# Mutations in a minibinder against 5-hydroxyisourate hydrolase

The starting design is a helical minibinder of 75 residues that lies against strands and an adjoining loop of 5-hydroxyisourate hydrolase from Actinomycetes.

Target sequence: MSITAQALDGVYGRSAAGVRARLERADAGCWDSVAAAETDGDGRISEWRRQKFERGLYRIIFDSDYYFVGLGLSAAYPEITVVFRMQDEADSYQIKVLLSPYSYSTYFGSGS

Starting binder: GFEEIYELLEKGIELLEEVASENGIDPKKFEEWKERALELIEEAGVDPNEDELLWAVTVALQFLITKIILEIKKQ

Folding the sequences together gives this model.
């Protein structure tokens, strides 16, 4: 299974490039680091230096504060965490986030 | 369906345009934001299914709301 991510900027209405993200998997009551990456010029993370992920409980942590500070904006969230399940029903999954200073919106789904 | 989602977008933009006008926002600014919102839908989903498109439409409308709020705060 694969996981791709996308970040969009809700202030300027564009792809959010340079957003740092960490991917972690729940194991034995702890969160284990699995991968880390940064969104590219299209606001996407397509490779995590790992092409396959096991099923399980995951979270992705977006460093939203670092992103907005780089734009000269103040933001309410030090980071944004989205917890999701990887199941065996699809080969690929997508996590998308809209970043705004005082709100966010997220989407999780499989490819069509 | 897809048609209903695009109708939602159209009606949402019309409502937000009225709200922007009522709050003294320059129509030229709103038109620029609207163009950006439409481009944002394309960036949010390439060949989307209905759920992806609905989310992309909500992204566009949330962007417009954000711009309106920020502009009012400057006033």
């Amino acid at each position: 299974m694969s996981i791709t991510a996308q970040a969009l900027d809700g202030v300027y209405g564009r792809s959010a490039a340079g957003v740092r993200a960490r991917l972690e998997r729940a194991d034995a009551g702890c969160w284990d680091s699995v991968a880390a990456a940064e969104t590219d010029g299209d606001g996407r993370i397509s490779e995590w230096r790992r092409q396959k992920f096991e099923r399980g409980l995951y979270r992705i942590i977006f460093d939203s504060d670092y992103y907005f500070v780089g734009l000269g904006l103040s933001a309410a969230y030090p980071e944004i965490t989205v917890v999701f399940r990887m199941q065996d029903e699809a080969d690929s999954y997508q996590i998308k986030v809209l970043l705004s200073p005082y709100s966010y919106s997220t989407y999780f789904g499989s490819g069509s | 369906g897809f048609e209903e989602i695009y109708e939602l977008l159209e009606k949402g933009i019309e409502l937000l345009e009225e709200v922007a006008s009522e709050n003294g926002i320059d129509p030229k600014k709103f038109e620029e934001w609207k163009e950006r919102a439409l481009e944002l839908i394309e960036e949010a989903g390439v060949d989307p299914n209905e759920d992806e498109l609905l989310w992309a439409v909500t992204v566009a409308l949330q962007f417009l709301i954000t711009k309106i709020i920020l502009e009012i705060k400057k006033q």

On the binder's second helix, R36 and L40 rest against target G13, while E43 and A44 form hydrogen bonds. On its third helix, E52 and W55 meet target K96 and Y107, V59 and Q62 cover target L98, and F63 and K67 reach the loop around target V11.

All structures and binding effects are computed, and none is measured. Each trial mutates the incumbent, the best binder so far, and is compared with it.

## Trial 1: W55T

Binder W55 lies against target L8, K96, V97, T106 and Y107 and hydrogen-bonds to target S105. If W55T is applied, predicted binding falls sharply. No reliable pose emerges, probably because threonine cannot cover the broad surface that the indole ring spans.

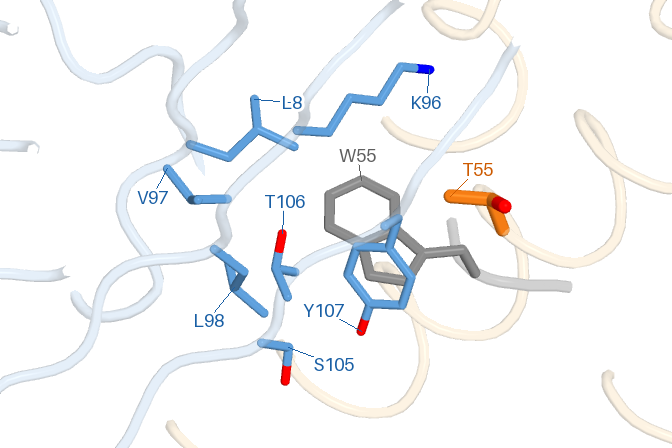
W55T is shown with the old side chain in gray, the new one in orange, and target residues including L8, K96 and Y107 in blue. Each close-up shows one of several predicted models, with close polar atoms joined by dashes; the description keeps to bonds found in a majority of the models.

## Trial 2: E52F

Binder E52 forms a salt bridge with target K96 and rests against target Y107. Predicted binding strength for E52F seems about level with the incumbent's. The ring touches both residues, so nonpolar contact may offset the lost charge pair in this setting.

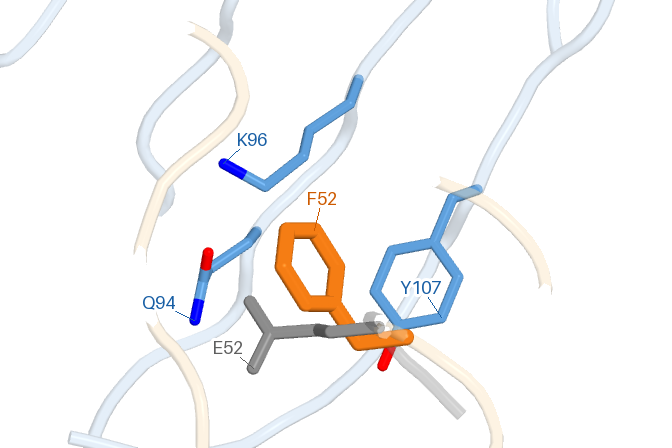
E52F is shown with target Q94, K96 and Y107.

## Trial 3: E43S and I65N

Binder E43 makes backbone hydrogen bonds to target Q6 and R44 and also bonds to the backbone of target S15, while binder I65 has no persistent target contact. With E43S and I65N in place, the binder is predicted to underperform the incumbent. Serine keeps the backbone bonds but loses the link to target S15, and asparagine stays off the interface. Replacing isoleucine might unsettle the binder's own fold, but the two effects cannot be separated.

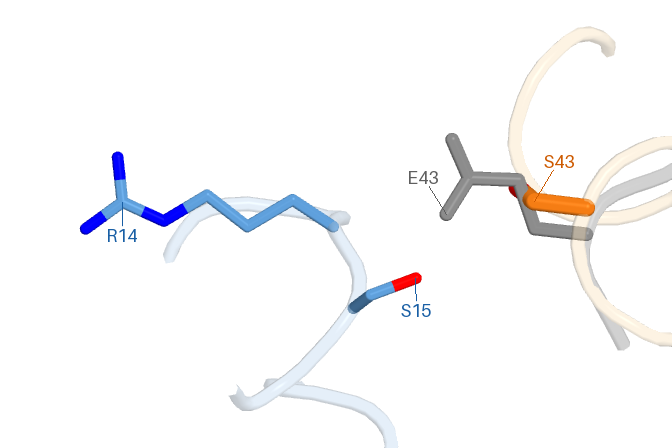
E43S is shown with target R14 and S15.

## Trial 4: L40S

Binder L40 sits against target G13 and R14. If L40S is applied, binding is expected to drop steeply. The model finds no dependable placement for the binder, suggesting that this site needs more nonpolar bulk than serine offers.

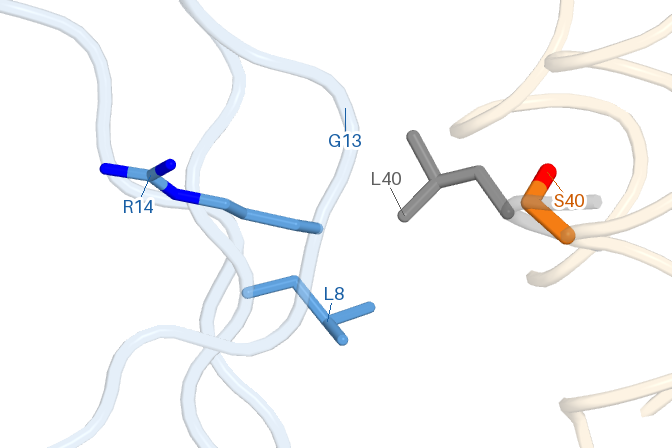
L40S is shown with target L8, G13 and R14.

## Trial 5: G45E and E52W

Binder G45, in a loop, grazes target K96, and binder E52 pairs with that lysine beside target Y107. Computed binding strength for the G45E and E52W variant seems lower than the incumbent's. The glutamate only brushes target R44, while tryptophan meets target Q94, K96 and Y107. The cost could come from lost loop flexibility, an oversized ring, or both.

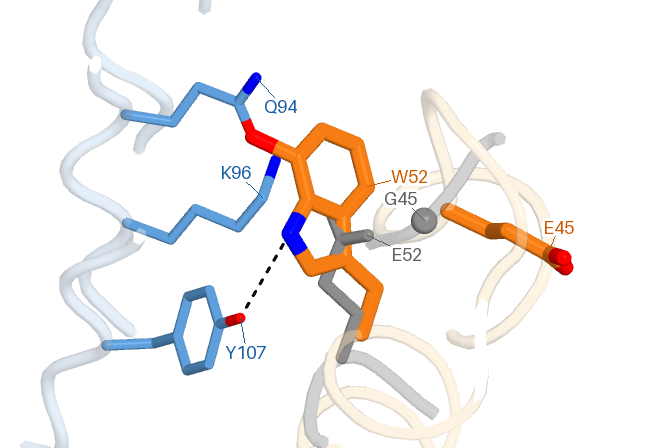
E52W and G45E are shown with target Q94, K96 and Y107.

## Trial 6: A44R

Binder A44 makes a backbone hydrogen bond to target K96. With A44R in place, the binder is predicted to fall far short of the incumbent. The arginine finds no lasting partner. Binder D51 and W55 gain contacts, but binder R36, L40 and E43 lose those with target G13, R14 and Q6, respectively. A long, positive side chain near the target's lysine may displace the second helix.

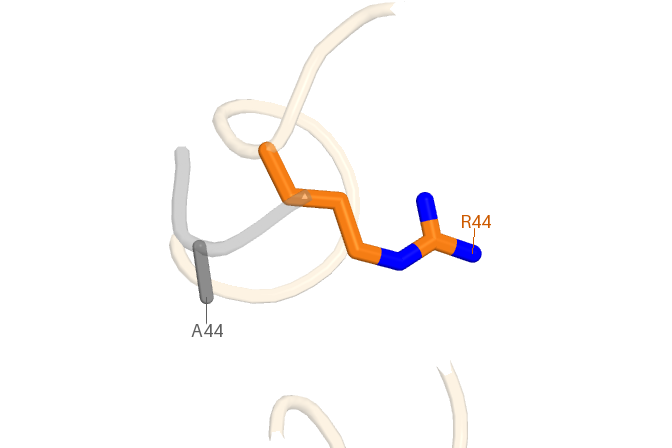
A44R is shown with the old binder laid onto the new pose, and no target residue is close enough to draw.

## Trial 7: W55Q and Q62Y

Binder W55 spans the strand surface from target L8 to Y107, and binder Q62 touches target L98. If W55Q and Q62Y are applied, predicted binding declines greatly. The complex has no trustworthy pose. Removing the indole is a plausible cause, given W55T, but the tyrosine's effect is not isolated.

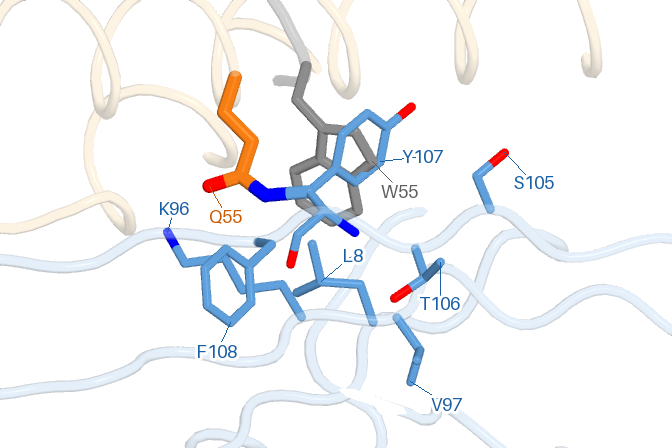
W55Q is shown with target residues including L8, K96, S105 and Y107.

## Trial 8: L40F

Binder L40 contacts target G13 and R14 from the second helix. Predicted binding strength for L40F seems higher than the incumbent's. Phenylalanine keeps both contacts and also reaches target L8 and L98, so it probably fills hydrophobic space that leucine leaves open. This variant becomes the incumbent.

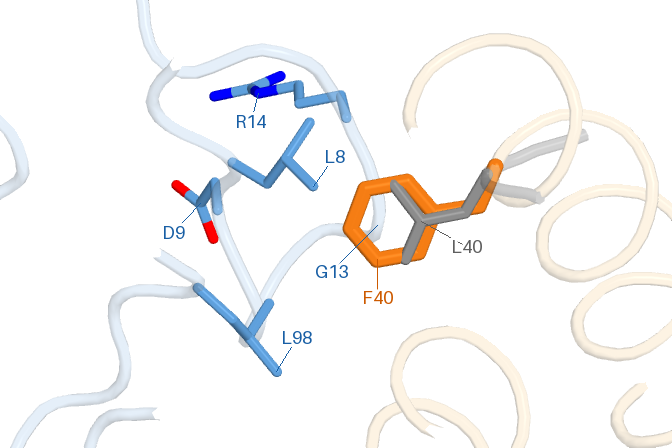
L40F is shown with target L8, G13, R14 and L98.

## Trial 9: V46D and D51G

Binder V46, in the loop, lightly touches target R44, and binder D51, on the third helix, grazes target Y107. With V46D and D51G in place, the binder is predicted to underperform the incumbent badly. Aspartate makes no stable contact, and glycine remains marginal. Binder W55 and Q62 gain interactions with target S105, but binder F40 loses target L8, R14 and L98. That loss may explain the drop, though this trial cannot assign it to either mutation.

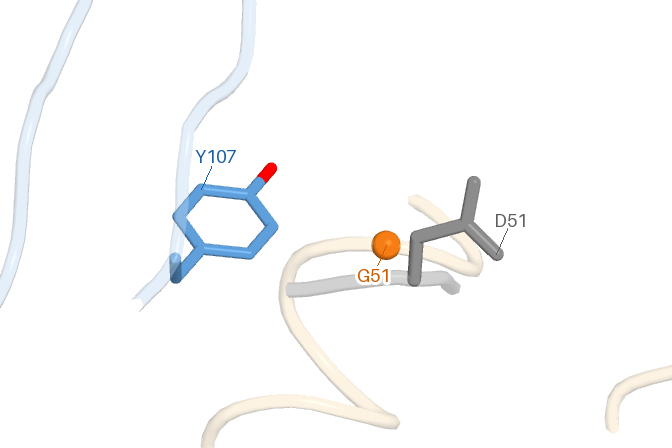
D51G is shown with target Y107.

## Trial 10: F63Q and K67R

Binder F63 covers target V11, Y12 and G13, while binder K67 now only skims target V11. If F63Q and K67R are applied, binding is expected to weaken greatly. Glutamine retains only target G13, whose backbone also bonds to the new arginine. Binder R36 loses its own bond to that backbone, and binder F40 and E43 lose target R14 and S15, respectively. Poorer loop coverage and competition from arginine are both possible causes.

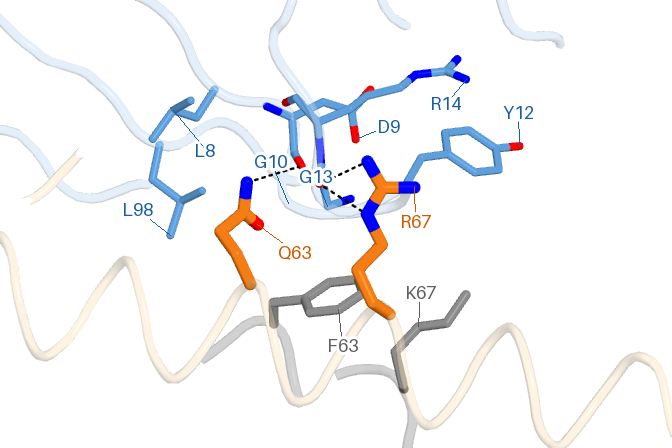
F63Q and K67R are shown with target residues including Y12, G13 and R14.

## Trial 11: V46D and F63Y

Binder V46 brushes target R44, and binder F63 lies along target V11, Y12 and G13. Modelled binding strength for the V46D and F63Y variant seems far below the incumbent's. Aspartate has no partner, and tyrosine keeps only target G13. Binder K67 gains a bond to the backbone of target V11, and the changes around binder F40, W55 and Q62 repeat those of trial 9. This points toward the shared V46D.

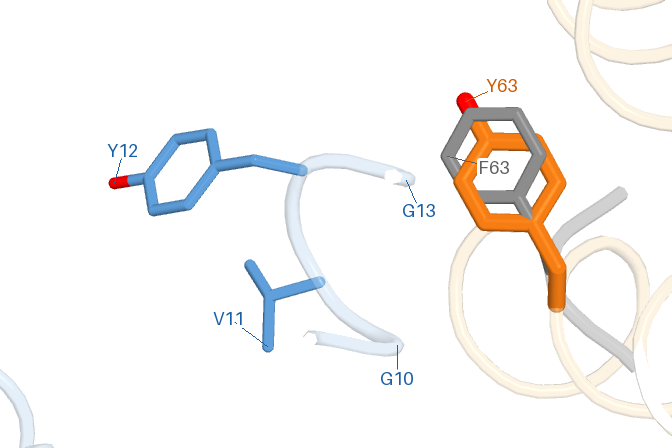
F63Y is shown with target G10, V11, Y12 and G13.

## Trial 12: N49E and T66I

Binder N49, in the loop, and binder T66, on the third helix, make glancing contact with target Y107 and G10, respectively. With N49E and T66I in place, the binder is predicted to trail the incumbent by a wide margin. Glutamate has no lasting contact, isoleucine skims target G10 and S100, and binder W55 loses target V97. These small changes do not explain so large a drop.

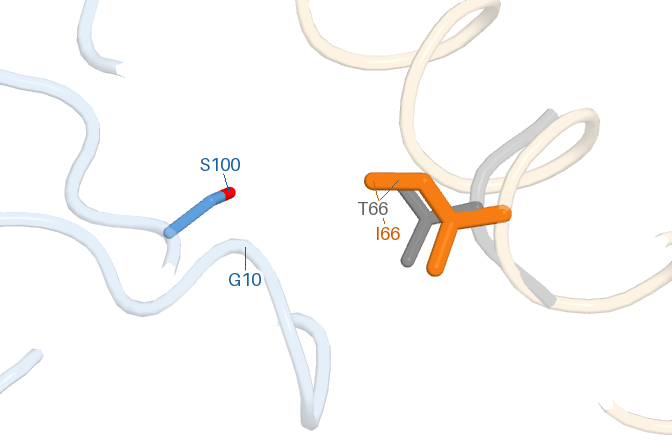
T66I is shown with target G10 and S100.

## Trial 13: V46D

Binder V46 has only its faint contact with target R44. If V46D is applied alone, predicted binding drops sharply. Aspartate forms no salt bridge with that arginine. Binder W55, Q62 and K67 gain the same interactions as in trial 11, and binder F40 again loses target L8, R14 and L98. V46D alone thus reproduces the shift, perhaps because valine supports the loop that positions the two helices.

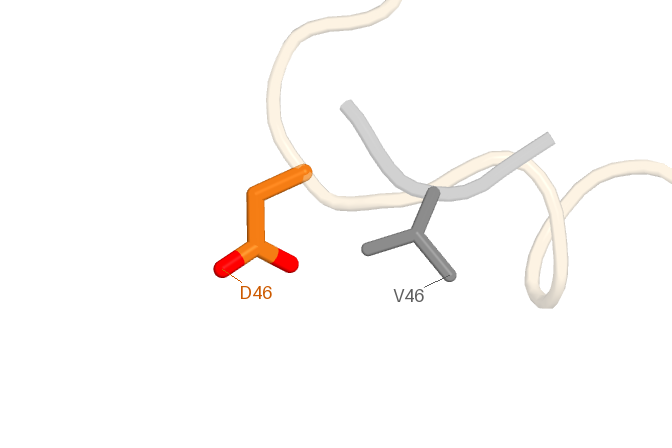
V46D is shown with the old binder laid onto the new pose, with no target residue near enough to draw.

## Trial 14: F63Y

Binder F63 rests on target V11, Y12 and G13. Predicted binding strength for F63Y alone seems roughly equal to the incumbent's. Tyrosine preserves these contacts, so the ring appears to matter while the hydroxyl adds little. This further implicates V46D in trial 11.

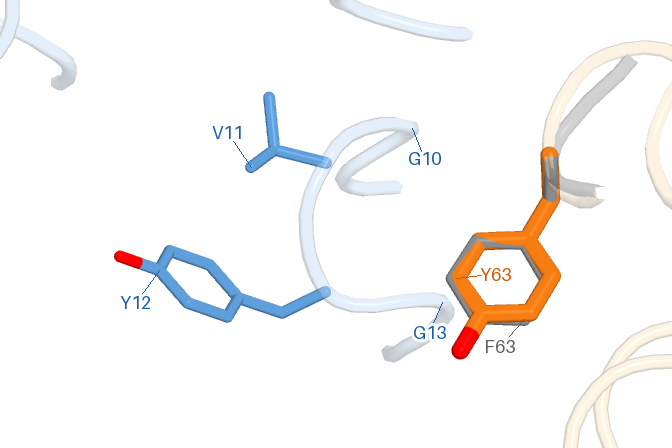
F63Y is shown with target G10, V11, Y12 and G13.

## Trial 15: F63L

Binder F63 presents a flat ring to target V11, Y12 and G13. With F63L in place, the binder is predicted to perform far below the incumbent. Leucine reaches only target G13. Binder K67 gains a bond to the backbone of target Y12, but binder R36 and E43 lose bonds to target G13 and Q6, and binder F40 loses target L98. Hydrophobicity alone appears insufficient, and the loop seems to need an aromatic face.

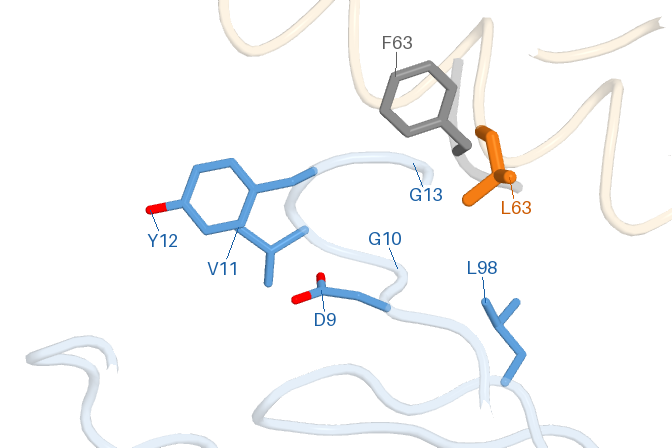
F63L is shown with target residues including V11, Y12, G13 and L98.

## Trial 16: F40G

Binder F40 bridges target L8, G13, R14 and L98. If F40G is applied, binding is expected to fall steeply. No credible pose remains. Glycine probably empties the site and may weaken the helix, consistent with the order of phenylalanine over leucine over serine.

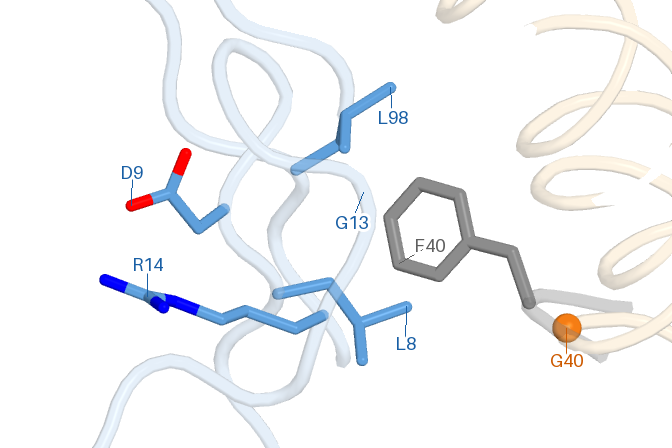
F40G is shown with target L8, G13, R14 and L98.

## Trial 17: E43I and D51G

Binder E43 hydrogen-bonds to target Q6, S15 and R44, and binder D51 grazes target Y107. Predicted binding strength for the E43I and D51G variant seems far higher than the incumbent's. Isoleucine keeps only the backbone bond to target Q6, and glycine remains marginal. Binder E52 gains a backbone hydrogen bond to target Y107, and binder Q62 bonds to target S105, while binder W55 loses that bond and its contact with target V97.

Removing two acidic groups may lower the cost of shedding water or let the helices settle differently. Neither mutation is tested alone, so they share the credit, and both join L40F in the new incumbent.

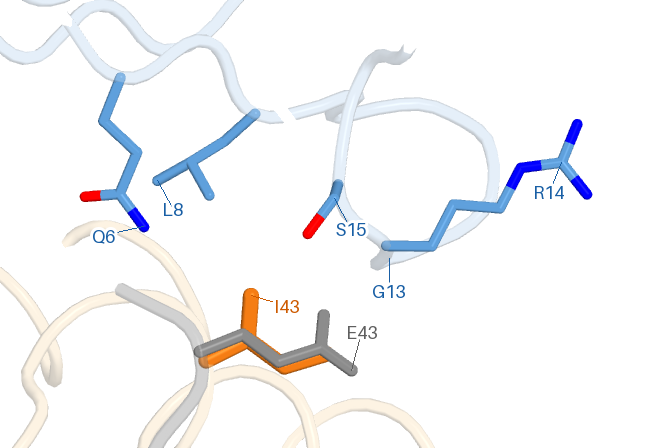
E43I is shown with target Q6, L8, G13, R14 and S15.

## Trial 18: E52F

Binder E52 now lies against target Y107 and makes a backbone hydrogen bond to it. With E52F in place, the binder is predicted to underperform the incumbent severely. Phenylalanine still touches that tyrosine, but the bond disappears, while binder W55 regains its bond to target S105. Since the same mutation is neutral in trial 2, the ring may conflict specifically with the newer arrangement.

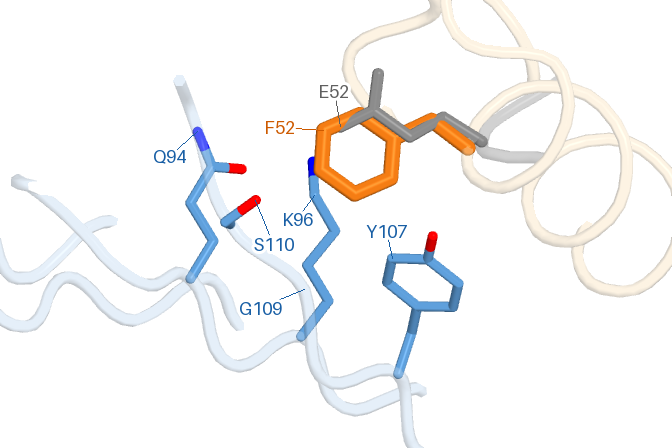
E52F is shown with target residues including Q94, K96 and Y107.

## Trial 19: V46D

Binder V46 still brushes target R44. If V46D is applied to this incumbent, predicted binding goes down, though less steeply than in trial 13. Aspartate again has no stable partner, and binder E52 loses its backbone bond to target Y107. An indirect effect through the loop remains the likely explanation.

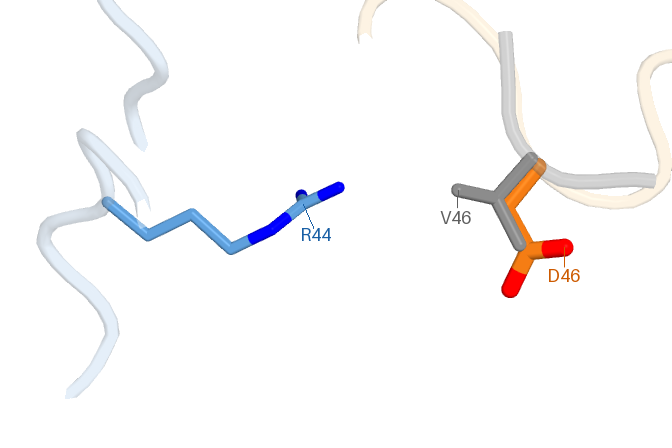
V46D is shown with target R44.

## The resulting design

The best design overall comes from trial 17 and carries L40F, E43I and D51G. Its predicted binding is far better than the starting design's, and its interface is modelled with confidence.

Final binder: GFEEIYELLEKGIELLEEVASENGIDPKKFEEWKERALEFIEIAGVDPNEGELLWAVTVALQFLITKIILEIKKQ

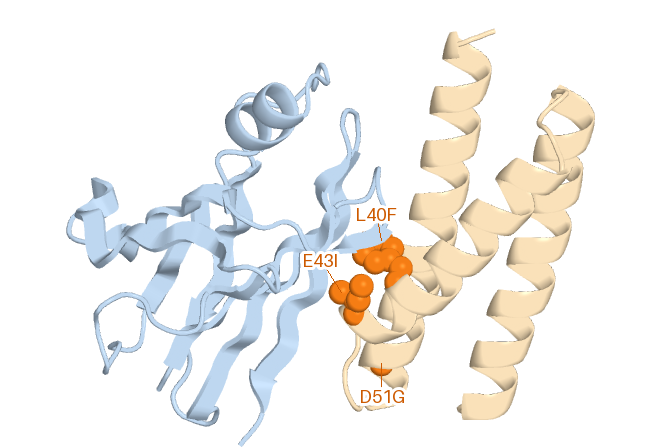
The final complex is shown with the target in pale blue, the binder in pale orange, and side chains that differ from the start as orange spheres.

## What the predictions favor

The predictions favor aromatic side chains at the center of the interface. Binder F40 fills the site formed by target L8, G13, R14 and L98, and binder W55 covers target L8, K96, T106 and Y107. Phenylalanine or tyrosine at binder position 63 suits the loop at target V11, Y12 and G13. Binder V59 adds contact with target L8 and L98, although it is never varied.

Hydrogen bonds surround this center, linking binder R36 to target G13, binder I43 to target Q6, binder A44 to target K96, binder E52 to target Y107, binder Q62 to target S105, and binder K67 to target V11. Binder I43 and G51 are favored as a pair, and with them glutamate is preferred to phenylalanine at binder position 52.

The predictions argue against smaller, nonaromatic replacements at binder positions 40, 55 and 63, against arginine at binder position 44, and against aspartate at binder position 46, even though a target arginine lies nearby.